User: My target is Trafficking protein particle complex subunit 2-like protein from Dictyostelium discoideum, and my binder is a nanobody.

Target sequence: MKKIVCVAIVGKGNNPLFIQDFSSSITDENKLKLHYIVHCSLDIIEDKPGSNKKLPSDMYLGLLYPTEDYKVYGYLTNTKIKFIIVVLDTSDIKDSDLKLFFKRLQTLFINTTSNPFYKPNSKVESKKFLQEVTNLVPSL

Starting design: QLQLVESGGGLVQAGGSMRLSCAASGTLIPMLAGWHRQAPGKQRELVAKISRRIIDYDDSVKGRFTISRDNTKNTVYLQMNSLKVEDTAVYYCAAFGRGDIFEFYWGQGTQVTVSS

Predicted complex (target, then binder):
């Protein structure tokens, strides 16, 4: 059973780098809602204490906010890349598992963006990256 | 309950301009608001959305449409310039509000018809 409905990675300039849904029954209306959820998450992250300052290290933000159907979690790198995951509200997930998931997601992101052909701050369109994220999602 | 009421739609000739308004009622001020549109036989699509920090436009409307908000009137606007026949659609206001639990709201829609 997949707990994760959406994974988003957003650049320093609040530009989307990767957005992928993982629900097998997502509707067109719910896809639109997910985009609003990701956008709202960026505002919430900017409101977190210390998020606008130089960060000495990466920062697990925890629960950003709940919605009717979902819980939204965030992670901010020291380079201001934002990782956002949307999970089913009924999920019972420990913070330690979420921290590990974000660290593994970050490792995948760093590996794919370290490729010399990757244009910095651009969308991540690698099929390998998508497959690696898809394989990571059930581990939560 | 938050209610969204669109106004300003109607008939306009290609190349013309139109301004849509979306008034939010109730005590909850939306954190994030936007405009979507749905042409006959097509899926509803994002046109623009706005929050305190971020404005986002669909590529098809960049440079022609401007989204803005007036928090004192609790109202979101869509200024549409250089209108094309393909902009013909029902335009829907949407909002995503902040409280204990975030909720998503739609307006009832307003028709925009662009004639050649």
């Amino acid at each position: 059973m997949k707990k994760i409905v959406c994974v988003a990675i957003v650049g320093k300039g609040n530009n989307p780098l990767f957005i992928q849904d993982f629900s097998s029954s997502i509707t067109d209306e719910n896809k639109l809602k997910l985009h609003y959820i990701v956008h709202c998450s960026l505002d919430i992250i900017e409101d977190k204490p210390g998020s606008n300052k130089k960060l000495p290290s990466d920062m697990y933000l925890g629960l950003l906010y709940p919605t009717e159907d979902y819980k939204v979690y965030g992670y901010l790198t020291n380079t201001k890349i934002k990782f956002i995951i949307v999970v089913l509200d009924t999920s019972d997930i420990k913070d330690s598992d979420l921290k590990l998931f974000f660290k593994r997601l970050q490792t995948l992101f760093i590996n794919t963006t370290s490729n010399p052909f990757y244009k910095p701050n651009s969308k991540v369109e690698s099929k390998k990256f998508l497959q690696e994220v898809t394989n990571l999602v059930p581990s939560l | 309950q938050l209610q969204l009421v669109e106004s300003g739609g109607g008939l306009v000739q290609a190349g013309g301009s139109m301004r849509l308004s979306c008034a939010a009622s109730g005590t909850l001020i939306p954190m994030l608001a936007g405009w979507h549109r749905q042409a006959p036989g097509k899926q509803r699509e994002l046109v623009a959305k706005i929050s305190r920090r971020i404005i986002d436009y669909d590529d098809s409307v960049k440079g022609r449409f401007t989204i803005s908000r007036d928090n004192t009137k609790n109202t979101v606007y869509l200024q549409m310039n250089s209108l094309k026949v393909e902009d013909t659609a029902v335009y829907y206001c949407a909002a995503f509000g902040r409280g204990d639990i975030f909720e998503f709201y739609w307006g009832q829609g307003t028709q925009v018809t662009v004639s050649s």

How does this design sit on the target?

Advisor: All structures and outcomes here are computed predictions, and real binding may differ. Numbering is sequential along each chain, with no antibody scheme.

The nanobody covers a target helix bearing Tyr36, His39, Cys40 and Asp43. In CDR1, Met31 and Leu32 meet target Cys40. In CDR2, Lys49, Ser51 and Ile54 surround target His39, while Arg52 and Arg53 form salt bridges with target Asp47. CDR3 lays Phe96 and Phe102 between the helix and the target strand carrying Tyr65 and Pro66, and sets Phe104 against target Lys33 and Tyr36. This design is the first reference.

User: For the L32F/F96D/I101Q variant, which way does binding move?

Advisor: Predicted binding moves in neither direction, so the reference stays. Binder Phe32 keeps target Tyr36 and Cys40 but loses His39, Asp96 gives up the old ring's packing, and Gln101 trades target Pro66 for Glu68. The pose shifts, and new backbone hydrogen bonds from CDR2 may offset the losses.

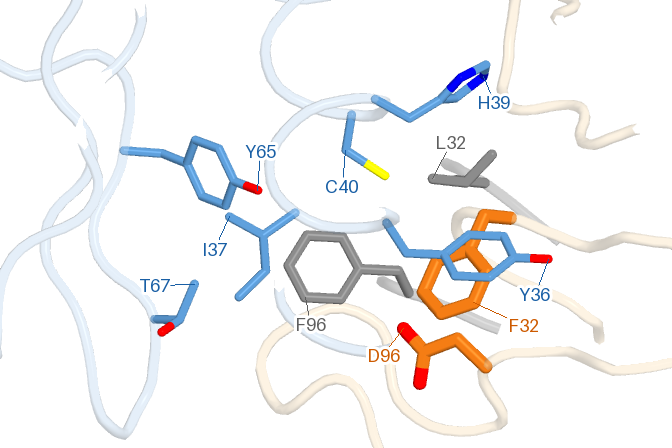
L32F and F96D with target Tyr36, His39, Cys40 and Tyr65, showing old side chains in gray, new ones in orange and target residues in blue. Throughout, dashed lines are the polar contacts of just the one model drawn; the discussion ignores those that don't recur across predictions.

User: So if I introduce F104Y, does binding go down?

Advisor: Yes, predicted binding drops sharply. Binder Phe104 rests on target Lys33 and Tyr36, whereas the tyrosine variant cannot be placed reliably. The site may have no room or partner for the added hydroxyl.

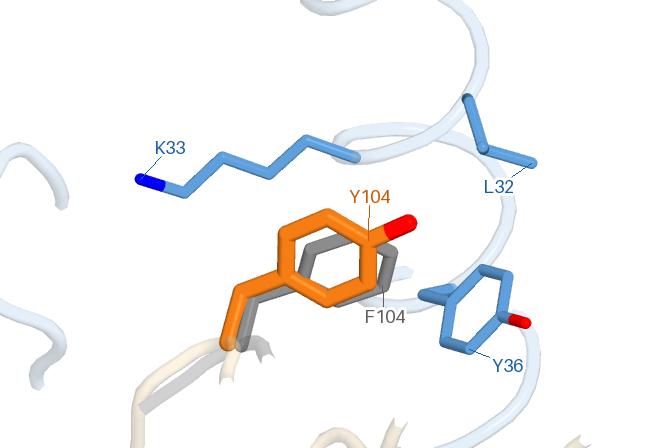
F104Y with target Leu32, Lys33 and Tyr36.

User: Label R52S as gain, loss or neutral.

Advisor: Neutral, as modelled. Binder Ser52 loses the salt bridge to target Asp47 but still hydrogen bonds to Asp43. Binder Arg53 also pairs with that Asp47, which may make the lost charge dispensable.

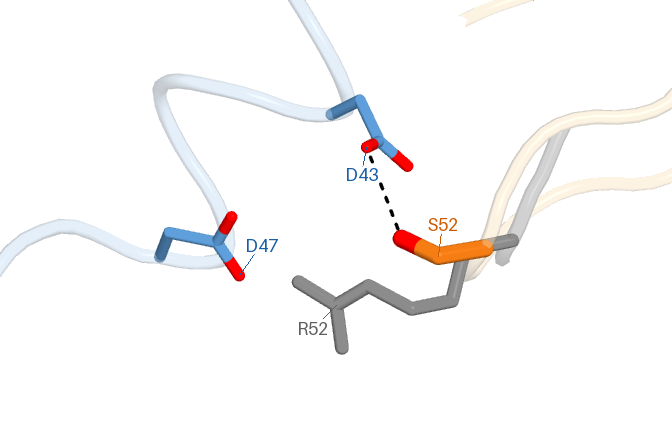
R52S with target Asp43 and Asp47.

User: In which direction does R52W take binding?

Advisor: No shift is predicted. Binder Trp52 gives up the same salt bridge and retains the hydrogen bond to target Asp43, which comes from the backbone and needs no particular side chain.

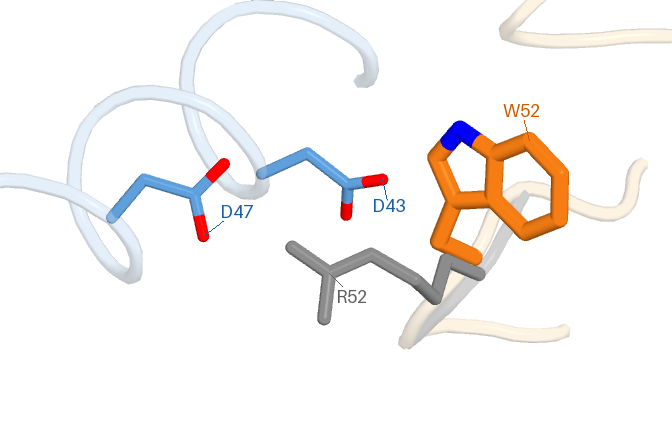
R52W with target Asp43 and Asp47.

User: Does binding fall with I54T/F102K/F104I?

Advisor: Yes, it is expected to fall. In the reference, binder Ile54 lies against target Asn14, His39 and Leu42, Phe102 against Cys40, Ile44 and Tyr65, and Phe104 against Lys33 and Tyr36. The variant has no dependable pose. Lost nonpolar packing is a plausible cause, but no single change can be blamed.

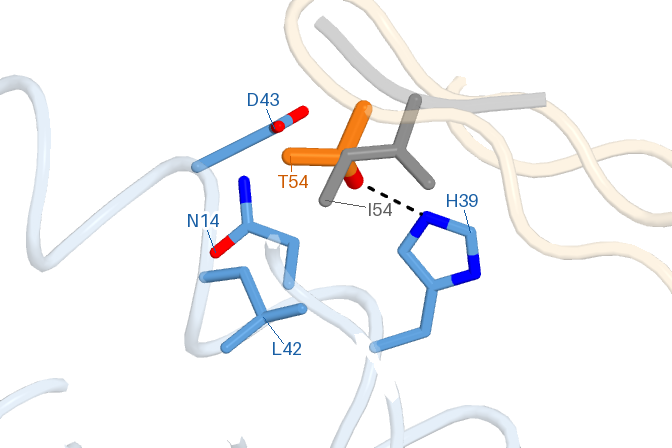
I54T with target Asn14, His39, Leu42 and Asp43.

User: Is R52I a gain, a loss or neutral?

Advisor: Neutral in the prediction. Binder Ile52 only grazes target Asp43, without arginine's hydrogen bond or salt bridge, and its neighbors Arg53 and Ile54 lose some packing. Position 52 appears to accept very different side chains.

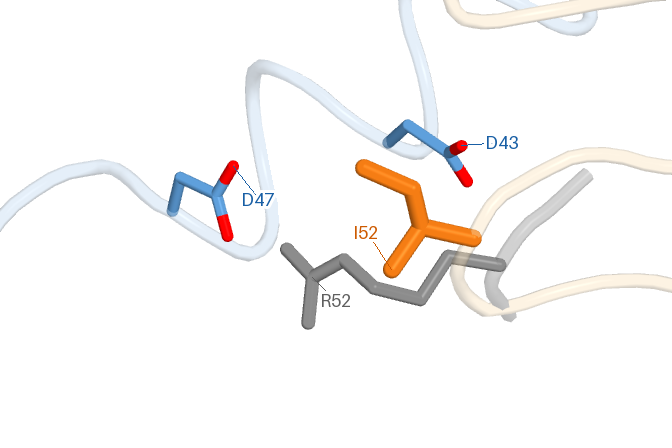
R52I with target Asp43 and Asp47.

User: What direction does binding take with I54T alone?

Advisor: Computed binding stays level, and the starting design remains the reference. Binder Thr54 loses isoleucine's packing against target Asn14, His39 and Leu42, but hydrogen bonds to His39. This suggests that the decline with I54T/F102K/F104I involves the CDR3 changes.

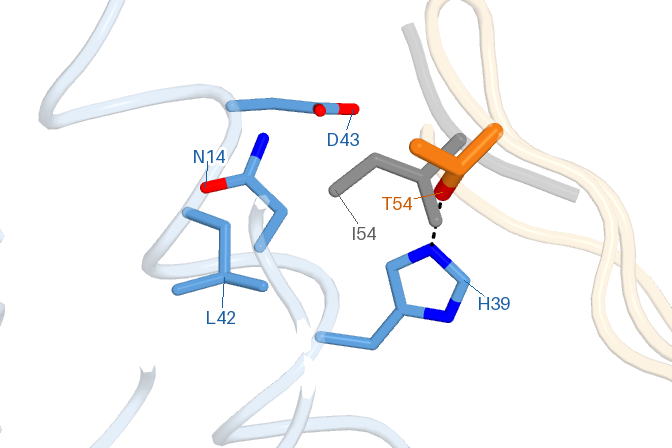
I54T with target Asn14, His39, Leu42 and Asp43.

User: If I introduce L32V/I101V/F104L, does binding go down?

Advisor: No, predicted binding goes up greatly, and this variant becomes the reference. Binder Val32 still meets target Tyr36, His39 and Cys40, Leu104 still meets Lys33 and Tyr36, and Val101 moves from target Pro66 to Glu68. Binder Glu103 gains a salt bridge with target Lys33. Smaller nonpolar side chains may let the loops settle more comfortably on the helix, though the credit belongs to the set.

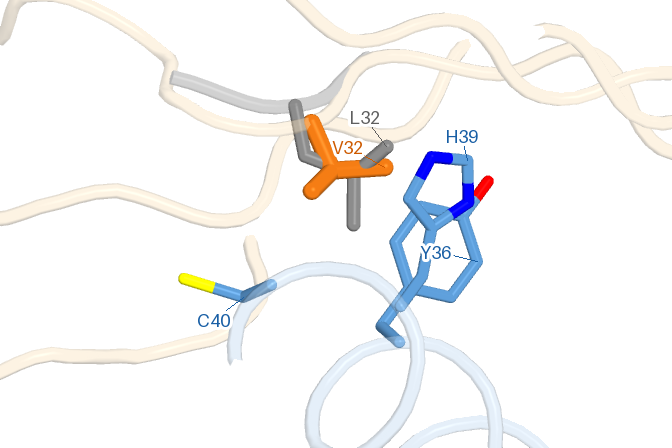
L32V with target Tyr36, His39 and Cys40.

User: How would you label M31I/F102R/E103R?

Advisor: A predicted loss. Binder Ile31 keeps the contact with target Cys40. Binder Arg102 hydrogen bonds to target Lys33 and Pro66 but abandons the ring's packing on Cys40 and Tyr65, and Arg103 loses the salt bridge to Lys33. Putting a charge on that nonpolar patch may be costly, but the change is not isolated.

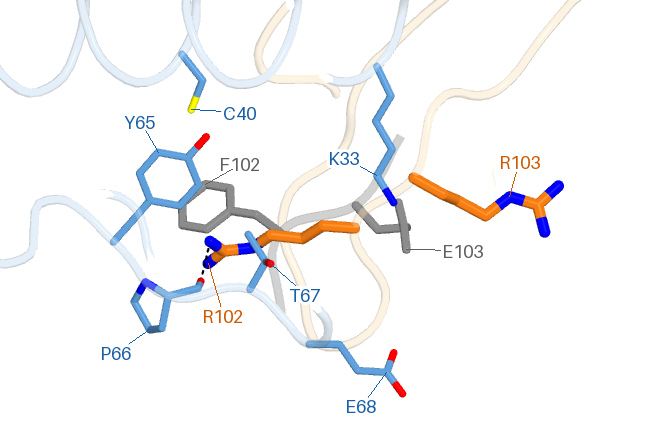
F102R and E103R with target Lys33, Cys40, Tyr65, Pro66 and Glu68.

User: For M31F, which way does binding go?

Advisor: Neither way, by the prediction. Binder Phe31 sits against target Cys40 as methionine does, so the ring seems to add little. Binder Arg52 loses its backbone hydrogen bond to target Asp43 at no evident cost.

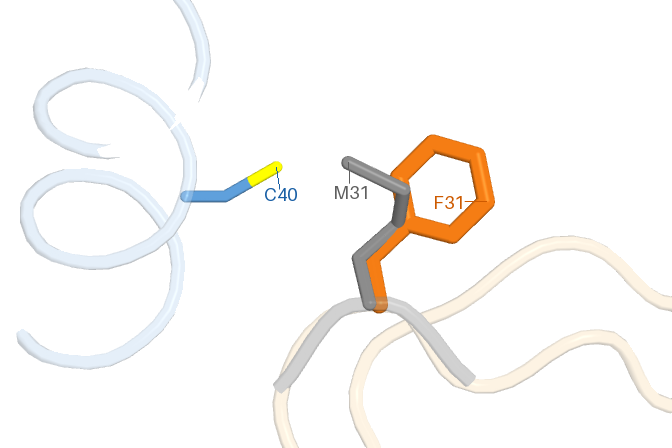
M31F with target Cys40.

User: Does V32Y lower binding?

Advisor: Yes, modelled binding drops steeply. Binder Tyr32 keeps target Tyr36 and His39 but loses Cys40, and binder Lys49 and Ser51 lose contacts with that His39. A bulky ring may crowd CDR2 away. Phenylalanine is tolerated here in L32F/F96D/I101Q, with a shifted pose, so the hydroxyl or the surrounding residues may matter as well as size.

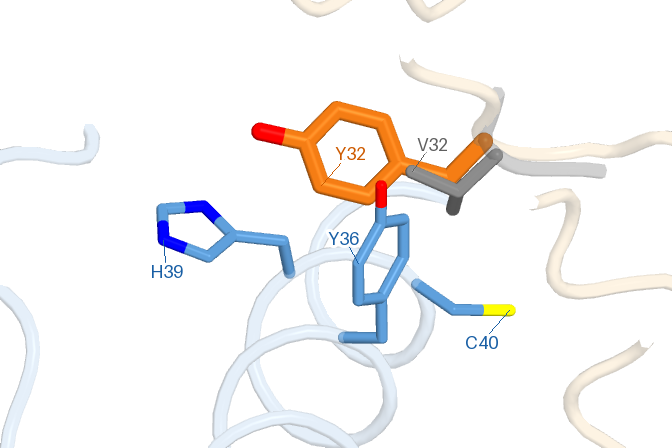
V32Y with target Tyr36, His39 and Cys40.

User: Gain, loss or neutral for E103Y?

Advisor: Neutral is the expectation. Binder Glu103 pairs with target Lys33 but also lies near the like charge of Glu68. Tyrosine only brushes both, so removing an attraction and a repulsion together may cancel out.

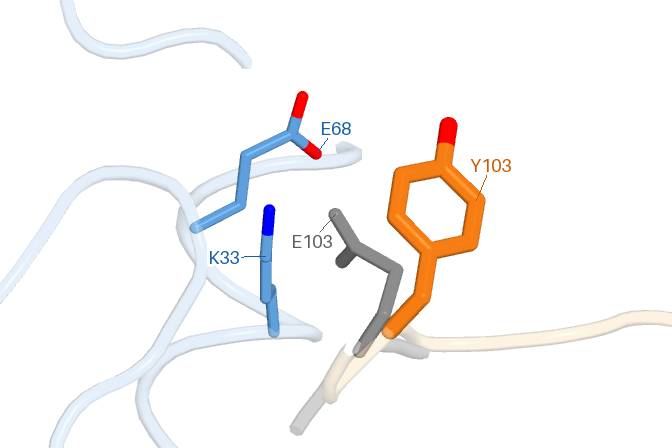
E103Y with target Lys33 and Glu68.

User: Give the direction of any effect of A33M on binding.

Advisor: Upward: predicted binding improves, and A33M joins the reference. Binder residue 33 hardly reaches target Tyr36 as either alanine or methionine, so its own contacts do not explain the gain. The effect may be indirect: binder Arg44 now meets target Leu32, Val101 moves from target Glu68 to Pro66, and Phe102 trades target Thr67 for Ile44.

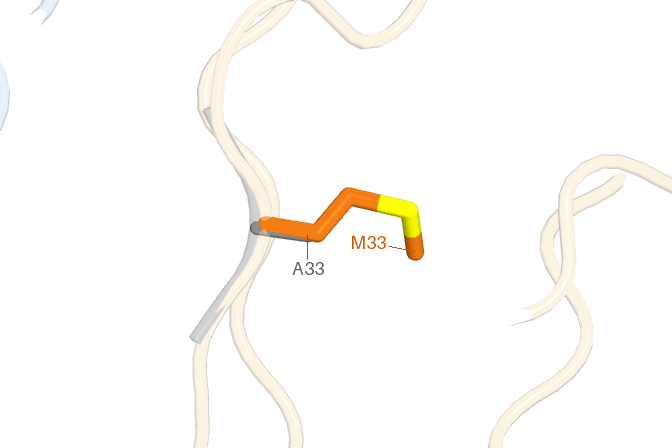
A33M, with no target residue close enough to be drawn.

User: So if I add E103K, does binding go down?

Advisor: No, it is predicted to rise slightly, and this variant is the new reference. Binder Lys103 gives up the salt bridge to target Lys33 and instead lies against Glu68 and pairs with its charge. Turning that repulsion into an attraction probably accounts for the small benefit.

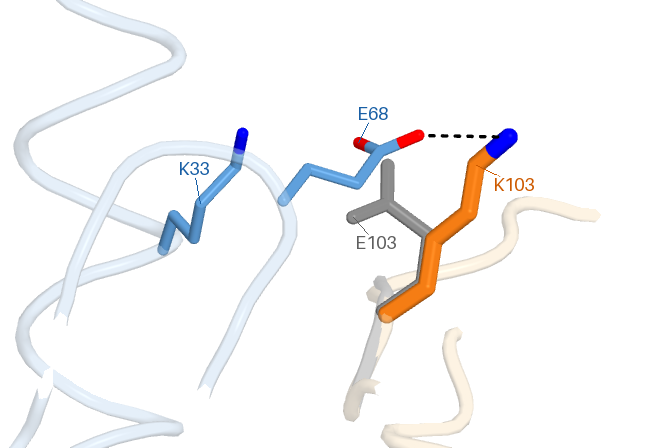
E103K with target Lys33 and Glu68.

User: Label M33A/R53N/L104D as gain, loss or neutral.

Advisor: A large predicted loss. Binder Asp104 forms a salt bridge with target Lys33, but loses leucine's contact with Tyr36 and approaches the negative Glu29. Binder Asn53 replaces the salt bridge to target Asp47 with hydrogen bonding, and M33A undoes an earlier gain. An acid seems poorly suited to position 104, although all three changes may contribute.

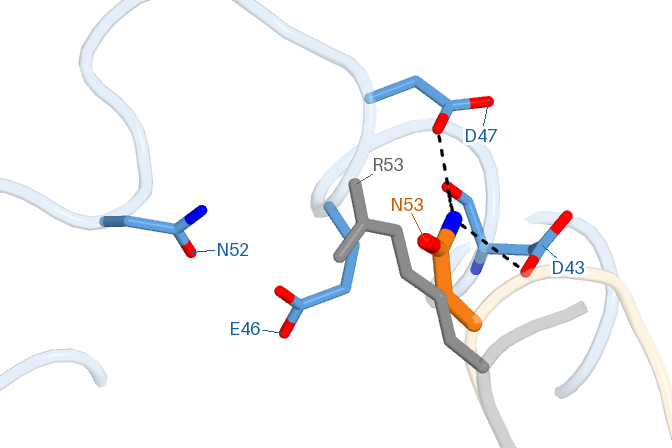
R53N with target Asp43, Glu46, Asp47 and Asn52.

User: Which way does V101I move binding?

Advisor: Computed binding holds steady, so the reference keeps valine. Binder Ile101 preserves the contacts with target Pro66 and Thr67 and extends to Glu68, with no apparent benefit from the extra carbon.

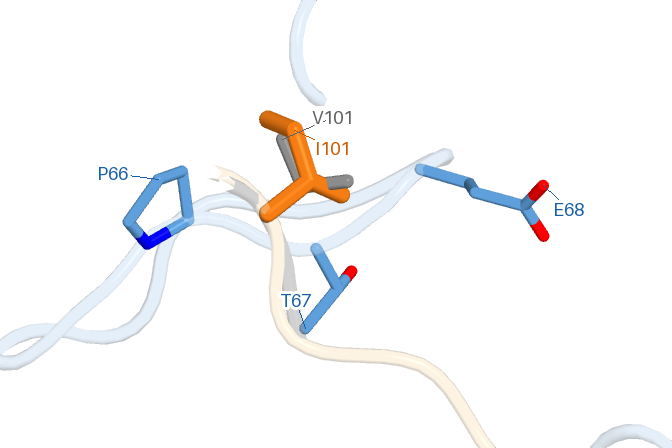
V101I with target Pro66, Thr67 and Glu68.

User: And with V101N, does binding go down?

Advisor: Yes, it drops in the prediction. Binder Asn101 leaves target Pro66 and Thr67 for Glu68, binder Phe96 loses target Tyr65, and binder Lys49 loses its hydrogen bond to target His39. A nonpolar side chain may seat this loop better on the strand. That preference could depend on context, since glutamine is tolerated in L32F/F96D/I101Q.

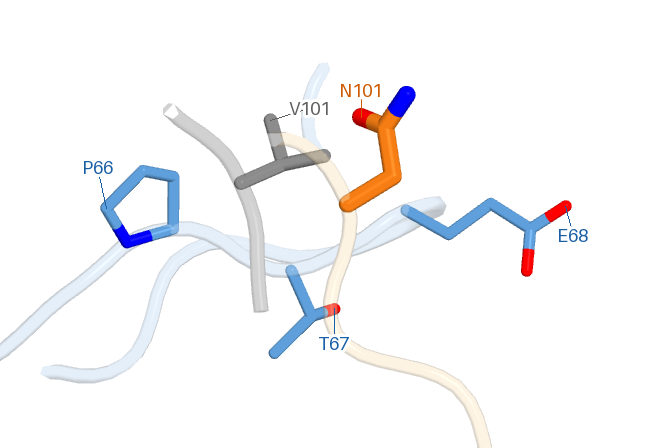
V101N with target Pro66, Thr67 and Glu68.

User: Which design is best overall?

Advisor: The reference carrying L32V/A33M/I101V/E103K/F104L. It is predicted to bind far better than the start, and its interface is modelled with confidence.

Final design: QLQLVESGGGLVQAGGSMRLSCAASGTLIPMVMGWHRQAPGKQRELVAKISRRIIDYDDSVKGRFTISRDNTKNTVYLQMNSLKVEDTAVYYCAAFGRGDVFKLYWGQGTQVTVSS

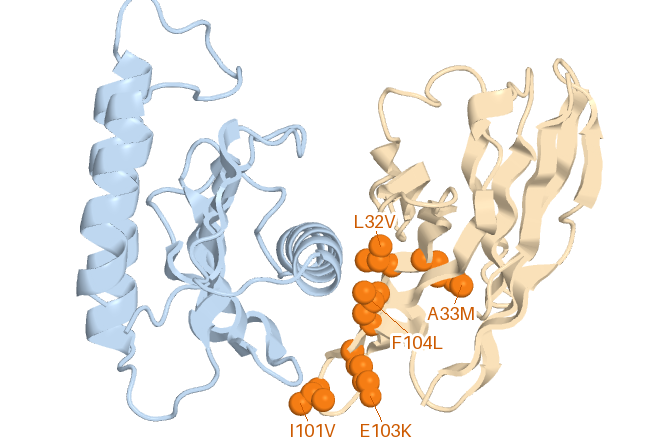
The final complex, with the target in pale blue, the binder in pale orange and side chains that differ from the start as orange spheres.

User: What does this target want from a binder?

Advisor: The predictions favor nonpolar coverage of target Tyr36, Cys40 and the neighboring strand. On the binder, that means modest aliphatic side chains at Val32 and Leu104, valine or isoleucine at 101, and the ring of Phe102 against target Cys40, Ile44 and Tyr65. Binder Phe96 shares that patch, though one combined variant does without it. Binder Met33 helps, apparently indirectly.

Around this center they favor polar partners: binder Lys49 and Ser51 hydrogen bonding to target His39, Arg53 pairing with target Asp47 and, for a slight gain, Lys103 pairing with target Glu68. Binder position 52 is permissive, 31 accepts phenylalanine and 54 accepts threonine.

The clearest things to avoid in the binder are tyrosine at 32 or 104 and asparagine at 101. The predictions also disfavor a positive charge at 102 and an acid at 104, although that evidence comes only from combined changes.